# Designing a minibinder against a putative bacterial gamma-glutamylcyclotransferase

Target, a putative gamma-glutamylcyclotransferase: MEHTERLFVYGTLRRPSVQKTVFGRTTRGVPDMLRRYRRSILTIKSIPYPVAVRSRSGRIQGSVLEVAKRELKKIDRYETRAYKRKRLVLESGVLAWVFVRA

Starting minibinder: MKIEVQAYGLSFKEEKKIAKIFEKINIKDPKEFKKALKKVKKIAKKKGLKILGAFKDPYGAIIFVHDKKKKKNEVIFVDILPEQ

Predicted complex (target, then binder):
Amino acid sequence: MEHTERLFVYGTLRRPSVQKTVFGRTTRGVPDMLRRYRRSILTIKSIPYPVAVRSRSGRIQGSVLEVAKRELKKIDRYETRAYKRKRLVLESGVLAWVFVRA
Amino acid sequence: MKIEVQAYGLSFKEEKKIAKIFEKINIKDPKEFKKALKKVKKIAKKKGLKILGAFKDPYGAIIFVHDKKKKKNEVIFVDILPEQ
Repeated sequence: MEHTERLFVYGTLRRPSVQKTVFGRTTRGVPDMLRRYRRSILTIKSIPYPVAVRSRSGRIQGSVLEVAKRELKKIDRYETRAYKRKRLVLESGVLAWVFVRA
Repeated sequence: MKIEVQAYGLSFKEEKKIAKIFEKINIKDPKEFKKALKKVKKIAKKKGLKILGAFKDPYGAIIFVHDKKKKKNEVIFVDILPEQ
């Protein structure tokens, strides 16, 4: 059994076409929510992208994906230096990686 | 198709109204998108939000607004999600 990681996604990685482009397959996520964060905007080369930032009353609806460690490395490159991932506890109690503002 | 709206300056009721607007359009059609934005502008104006601009792609829109009461910029996220 290959080791898997849990990744909470709230932007383009929720889309099957982006998943296929980034890590070569699609997967159905499990709906979940991240509290104490809100979606803000990070603009890269004039294109706005959603980014999770800390917010006392904020919450972000998203999905938890199960991905292999090698897939997570591809996702790291897709997110690049603009994002940093942290391991956070979601509303369901699930511990997952989340890309937040670097 | 599922439309998800998150608008930090509007209530859940207004988010639902905006979602219904985008459920009825082909977002790829510039004329339909422009008409949808006019409807959103009407909702936002009643709540003191001025639309500054929008960015769209096939999977949704990011609508930039200025909150006149809080004197700060905010964002309305409109996400078009595939059914799961």

All structures and outcomes here are computed predictions, not laboratory measurements.

## The binder's sheet

Problem: Trial 1 is Glu4Asp + Phe55Leu. Binder Glu4 forms a salt bridge with target Arg14, and binder Phe55 rests on target Ile47 and Pro48. What would you expect this to do to binding?

Solution: Probably weaken it, so the starting design remains the current lead. No reliable pose emerges. Both replacements are smaller and may fall short of their partners.

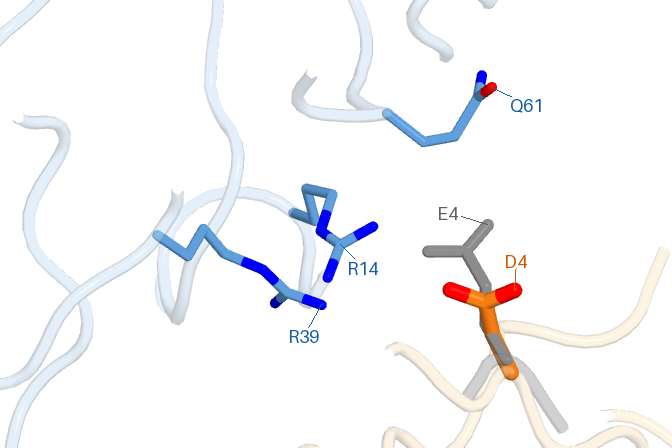
Glu4Asp, overlaid on the earlier pose, with the old side chain gray, the new one orange, and target Arg14, Arg39 and Gln61 blue. Here and below, any dashes link polar atoms that lie close in one sampled model; a bond that most other predictions lack is treated as absent in the text.

Problem: Trial 2 is Phe55Val + Glu74Phe + Phe77Val. Binder Phe55 touches target Ile47 and Pro48; on the fourth strand, Glu74 pairs with target Arg38, and Phe77 covers target Arg39, Ile41 and Pro50. What happens to the interaction?

Solution: It is predicted to loosen, and the mutations are dropped. The pose is uncertain, but lost aromatic surface and a lost charge pair could both contribute.

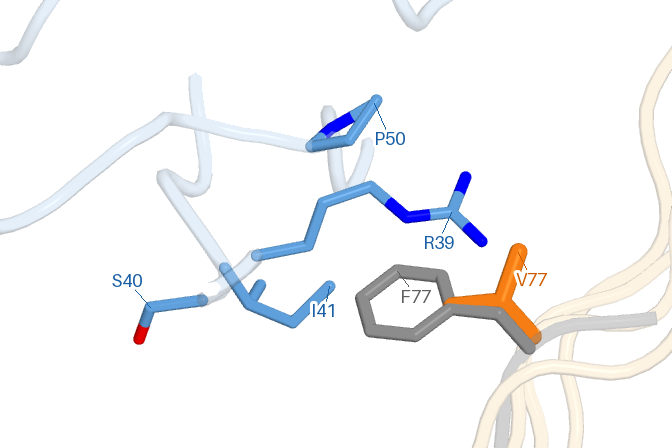
Phe77Val, overlaid on the earlier pose, near target Arg39, Ile41 and Pro50.

Problem: Trial 3 is Leu81Val, at a fourth-strand leucine lying against target Arg14. Does the binder stick better?

Solution: No, predicted binding is worse, and leucine stays. The variant cannot be placed with confidence; valine may be too short to reach the arginine's hydrocarbon stem.

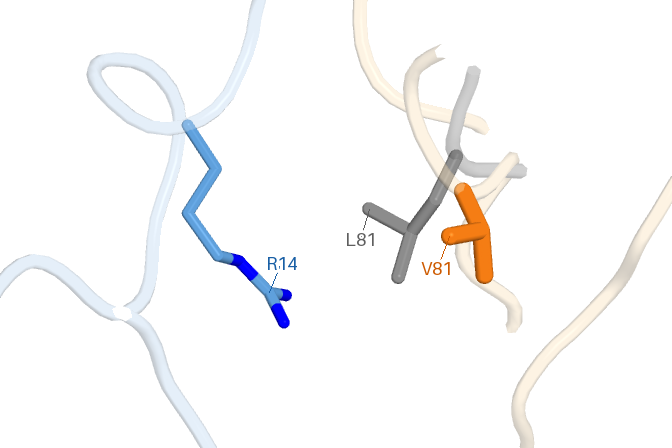
Leu81Val, overlaid on the earlier pose, beside target Arg14.

Problem: Trial 4 is Ala19Lys + Asp57Phe + Phe77Trp. The binder's helical Ala19 has no steady contact, its loop residue Asp57 pairs with target Arg15, and its Phe77 covers target Arg39, Ile41 and Pro50. Is binding predicted to drop?

Solution: No, it is predicted to rise, and this becomes the current lead. Trp77 keeps the old contacts, reaches target Tyr49 and hydrogen-bonds to the backbone of target Arg39; Lys19 and Phe57 have no steady partners. The pose shifts, bringing binder Leu10 and Phe12 to target Arg59 while binder Gln6 and Tyr8 lose hydrogen bonds to target Arg39. Tryptophan's larger ring and NH donor plausibly help, though the trial does not isolate them.

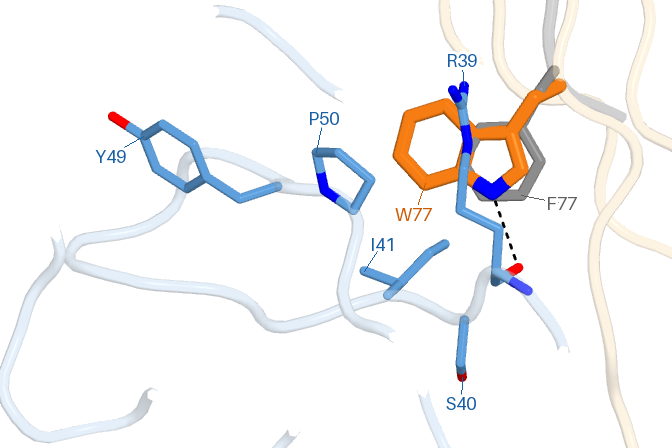
Phe77Trp among target Arg39, Ile41, Tyr49 and Pro50.

Problem: Trial 5 is Tyr8Val + Leu10Lys + Trp77Phe. In a binder loop, Tyr8 now lacks a steady partner and Leu10's backbone hydrogen-bonds to target Arg59. Binder Trp77 spans target Arg39, Ile41, Tyr49 and Pro50. How would you expect binding to respond?

Solution: It probably weakens, and the current lead stands. In a shifted pose, Val8 touches target Arg38, Lys10 disengages, and Phe77 keeps only its packing against target Arg39 and Ile41. Phenylalanine cannot donate tryptophan's hydrogen bond, which may be part of the cost.

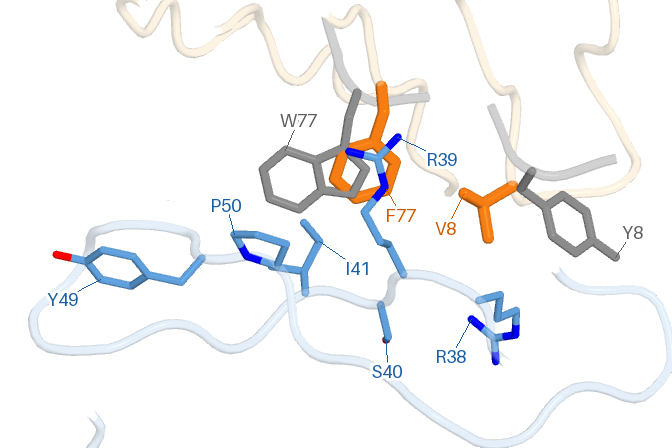
Trp77Phe + Tyr8Val near target Arg38, Arg39, Ile41, Tyr49 and Pro50.

## The first helix and the strands

Problem: Trial 6 is Glu15Phe + Phe64Leu. Glu15, in the binder's first helix, forms a salt bridge with target Arg59; Phe64, on its third strand, touches target Ile41. What does this do to the interaction?

Solution: The modelled interaction loosens greatly, and neither mutation is kept. Without a dependable pose, contacts cannot show which is responsible.

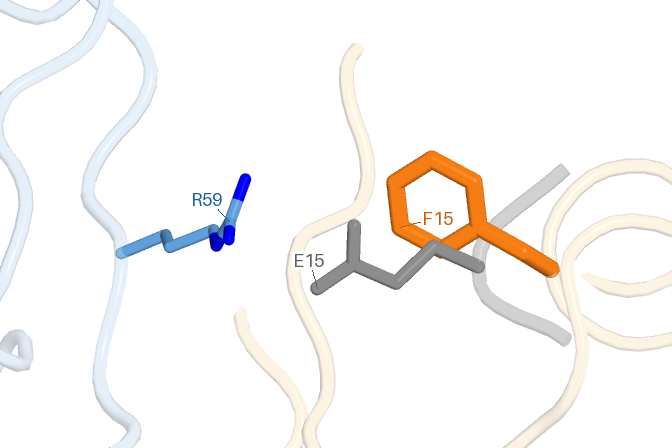
Glu15Phe beside target Arg59.

Problem: Trial 7 is Leu81Tyr, replacing the binder leucine that leans on target Arg14. Does it improve binding?

Solution: No, it worsens predicted binding and is set aside. No clear pose results. Since both smaller valine and bulkier tyrosine fare worse, leucine's shape seems to matter.

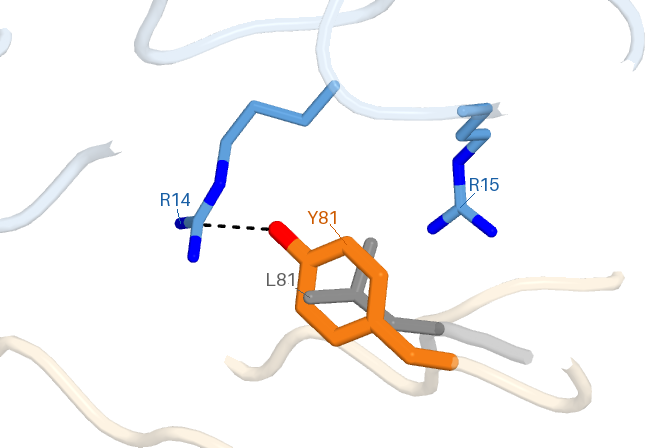
Leu81Tyr near target Arg14 and Arg15.

Problem: Trial 8 is Gln6Tyr + Asp79Glu + Pro82Trp. Binder Gln6 lies against target Arg39 and Gln61, hydrogen-bonding to the latter's backbone. Binder Asp79 forms salt bridges with target Arg14 and Arg39, and binder Pro82 touches target Pro16. Is binding predicted to fall?

Solution: Yes, it is predicted to fall sharply, so the current lead stays. The pose is unresolved. Every replacement is larger, which may disturb closely spaced polar contacts.

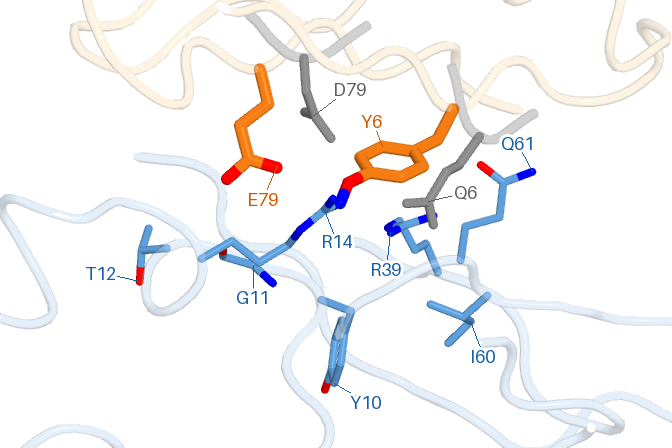
Gln6Tyr + Asp79Glu near target Arg14, Arg39 and Gln61.

Problem: Trial 9 is Ile62Phe, at a third-strand residue nestled against target Ile41 and Pro48. What change in binding strength would you expect, if any?

Solution: Probably a weakening, and isoleucine is retained. Phe62 touches the same partners, but binder Gln6 leaves target Gln61 and trades packing for a hydrogen bond at target Arg39. The larger ring may nudge the sheet out of position.

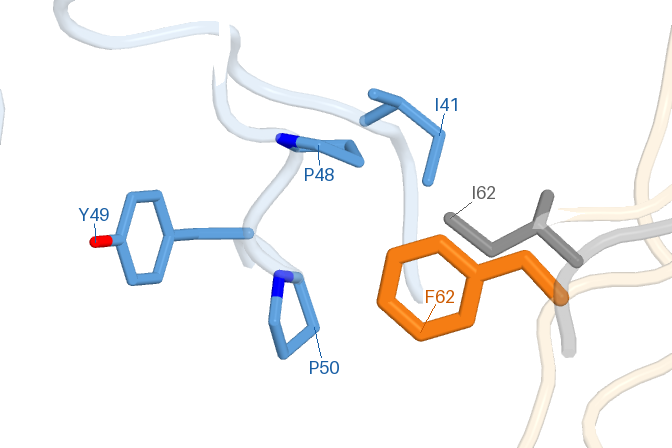
Ile62Phe near target Ile41, Pro48, Tyr49 and Pro50.

## The fourth strand and the region around target Pro48

Problem: Trial 10 is Pro82Glu, where the binder's fourth strand meets target Pro16. What does it do to the interaction?

Solution: It tightens the predicted interaction and joins the current lead. Glu82 still touches target Pro16, without forming a salt bridge. Binder Phe57 gains target Pro48, and binder Tyr59 gains target Ile47 and Tyr49. Binder Phe64 leaves target Ile41, and binder Lys72 no longer sits near the like charge of target Arg38. Removing proline's backbone constraint may let the binder settle differently.

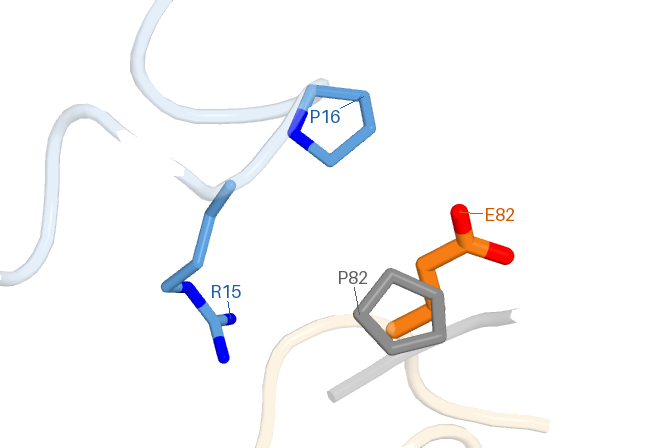
Pro82Glu beside target Arg15 and Pro16.

Problem: Trial 11 is Tyr59Asp + Trp77Phe + Leu81Phe. The binder's loop residue Tyr59 touches target Thr12, Arg15, Ile47 and Tyr49. Its Trp77 covers target Arg39, Ile41, Tyr49 and Pro50, and its Leu81 meets target Arg14. Does the binder hold on better?

Solution: No, computed binding is far worse, and the set is discarded. There is no trustworthy pose, but removing one broadly contacting ring and shrinking another plausibly sacrifices much packing.

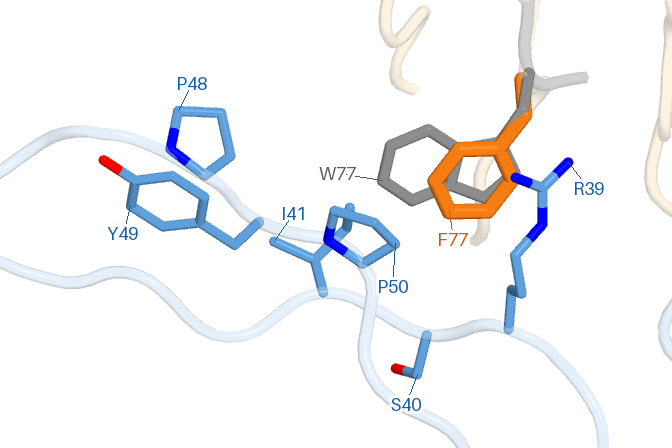
Trp77Phe among target Arg39, Ile41, Tyr49 and Pro50.

Problem: Trial 12 is Glu74Trp + Asp79Gln. Binder Glu74 only grazes target Arg38, while binder Asp79 pairs with target Arg14 and Arg39. Is binding predicted to drop?

Solution: Yes, it is predicted to drop steeply, and neither mutation survives. No pose is convincing. Neutralizing the acid between the arginines is a likely cause, although tryptophan's bulk may contribute.

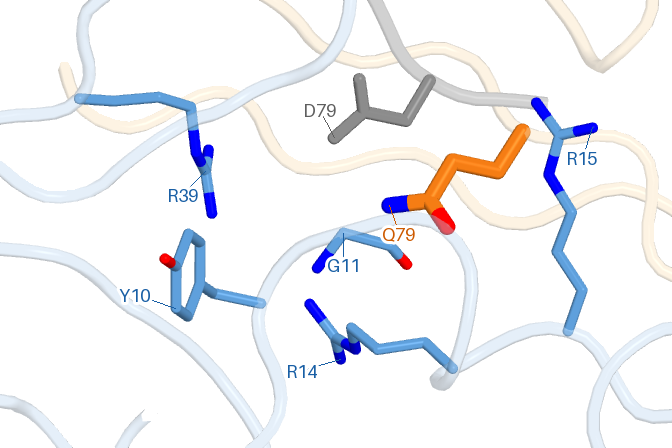
Asp79Gln near target Arg14, Arg15 and Arg39.

Problem: Trial 13 is Phe55Ile, at a second-strand residue resting on target Pro48. What would you expect it to do to binding?

Solution: Probably nothing, and the current lead keeps phenylalanine. Ile55 just brushes target Pro48, and binder Leu10 loses its backbone hydrogen bond to target Arg59. Neither contact appears essential.

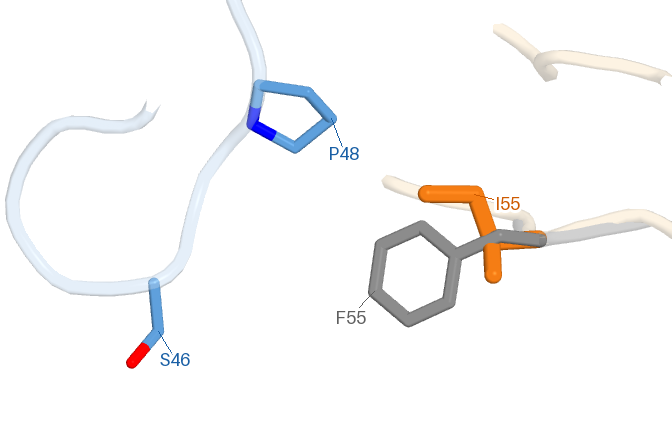
Phe55Ile beside target Ser46 and Pro48.

Problem: Trial 14 is Phe57Glu, at a binder loop residue that also touches target Pro48. What becomes of the interaction?

Solution: It is expected to loosen, so phenylalanine stays. Glu57 still reaches target Pro48 and binder Tyr8 gains target Arg38 and Arg39, but binder Tyr59 loses target Ile47 and Tyr49. A charged side chain may hold the loop less well against this nonpolar patch.

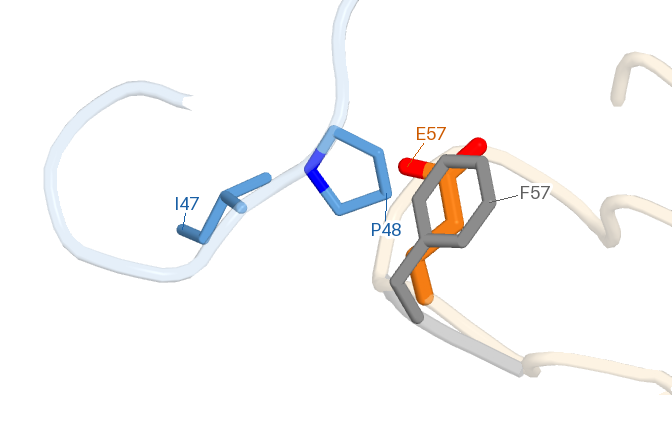
Phe57Glu beside target Ile47 and Pro48.

## The side facing target Arg59 and Gln61

Problem: Trial 15 is Glu15Lys + Glu82Lys. Binder Glu15 pairs with target Arg59 and hydrogen-bonds to target Gln61; binder Glu82 touches target Pro16. Does the binder stick better?

Solution: No, predicted binding stays roughly where it was, and the current lead is unchanged. Neither lysine finds a steady partner, and binder Leu10 and Trp77 lose hydrogen bonds. New ones from binder Tyr8 to the backbone of target Arg39 and Arg59 may compensate.

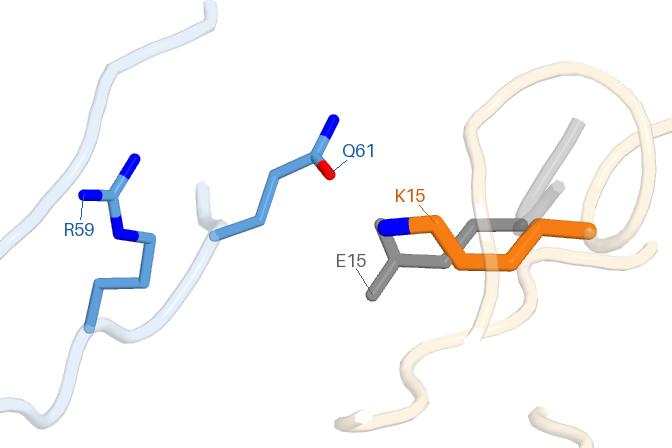
Glu15Lys near target Arg59 and Gln61.

Problem: Trial 16 is Val5Phe + Trp77Ile. Binder Val5, on the first strand, skims target Gln61; binder Trp77 hydrogen-bonds to the backbone of target Arg39 and covers the surrounding patch. Is binding predicted to decline?

Solution: Yes, a large decline is predicted, and both mutations are dropped. The pose is undetermined. Isoleucine lacks tryptophan's flat surface and donor, a plausible cause that cannot be separated from the effect of Phe5.

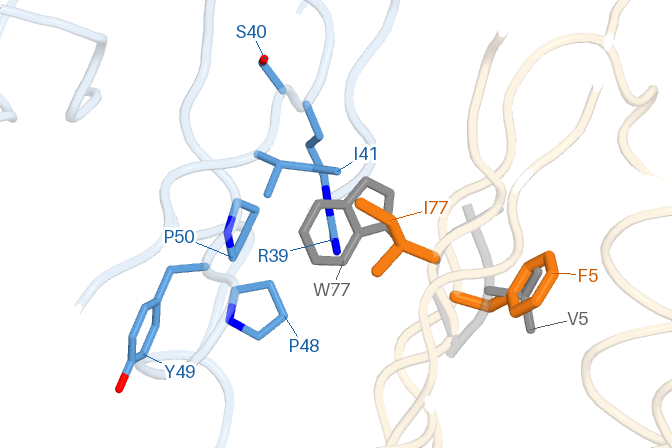
Trp77Ile + Val5Phe, overlaid on the earlier pose, with target Arg39, Ile41, Tyr49 and Pro50.

Problem: Trial 17 is Ala7Gly + Glu15Phe. Binder Ala7 sits in a loop without steady contacts, and binder Glu15 engages target Arg59 and Gln61. How would you expect binding strength to change?

Solution: It probably strengthens greatly, and this becomes the current lead. Neither new residue steadily touches the target, though binder Trp77 gains target Pro48. The contacts do not explain so large a gain. Glu15Phe also appears in trial 6 with the opposite outcome, so the accompanying mutation or the background likely matters.

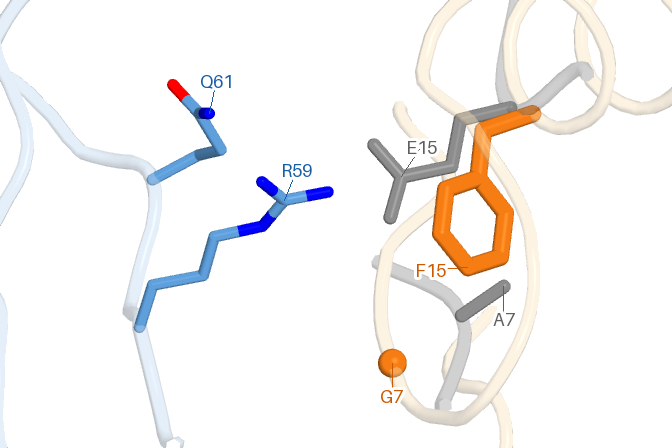
Glu15Phe + Ala7Gly near target Arg59 and Gln61.

Problem: Trial 18 is Phe12Trp, at a first-helix residue lying against target Arg59 and Gln61. What does it do to the interaction?

Solution: The predicted interaction loosens greatly, and phenylalanine remains. Trp12 keeps the same partners and binder Glu4 pairs with target Arg14, but binder Phe57 loses target Pro48, and binder Tyr59 loses target Thr12 and Ile47. The larger ring may tilt the binder, lifting that loop.

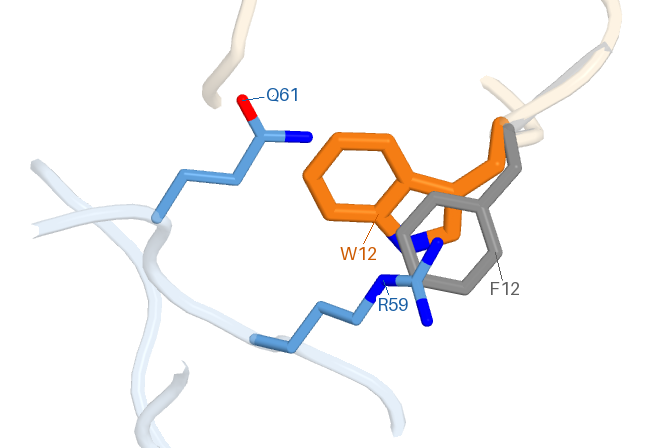
Phe12Trp near target Arg59 and Gln61, with the old binder overlaid on the new pose.

## The whole interface

The best design comes from trial 17, carries Ala7Gly + Glu15Phe + Ala19Lys + Asp57Phe + Phe77Trp + Pro82Glu, and is predicted to bind far better than the start, with a confidently modelled interface.

Final sequence: MKIEVQGYGLSFKEFKKIKKIFEKINIKDPKEFKKALKKVKKIAKKKGLKILGAFKFPYGAIIFVHDKKKKKNEVIWVDILEEQ

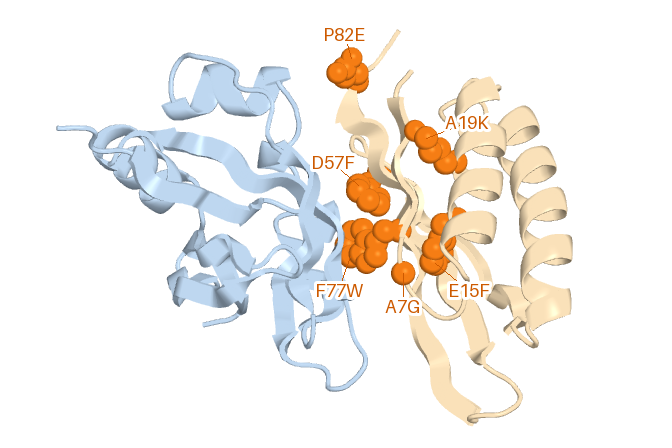
The final complex, with the target pale blue, the binder pale orange, and side chains that differ from the start as orange spheres.

The predictions favor tryptophan at binder position 77, spreading across target Arg39, Ile41, Pro48, Tyr49 and Pro50 and hydrogen-bonding to the target backbone. Beside it, they favor a short acid at 79 between target Arg14 and Arg39, and leucine at 81 against target Arg14. The evidence for 77 and 79 comes only from combined mutations.

Around this core, they favor binder Ile62 and an aromatic loop, Phe57 and Tyr59, on the target's nonpolar patch, with binder Gln6 and Phe12 against target Gln61. Glutamate is preferred to proline at binder position 82, though its charge seems dispensable, and position 55 tolerates isoleucine. Binder Gly7 and Phe15 are favored as a pair, for unclear reasons.

The predictions argue against extra bulk at binder positions 12 and 62, resizing 81, an acid at 57, and combinations that shrink Trp77 or alter Asp79.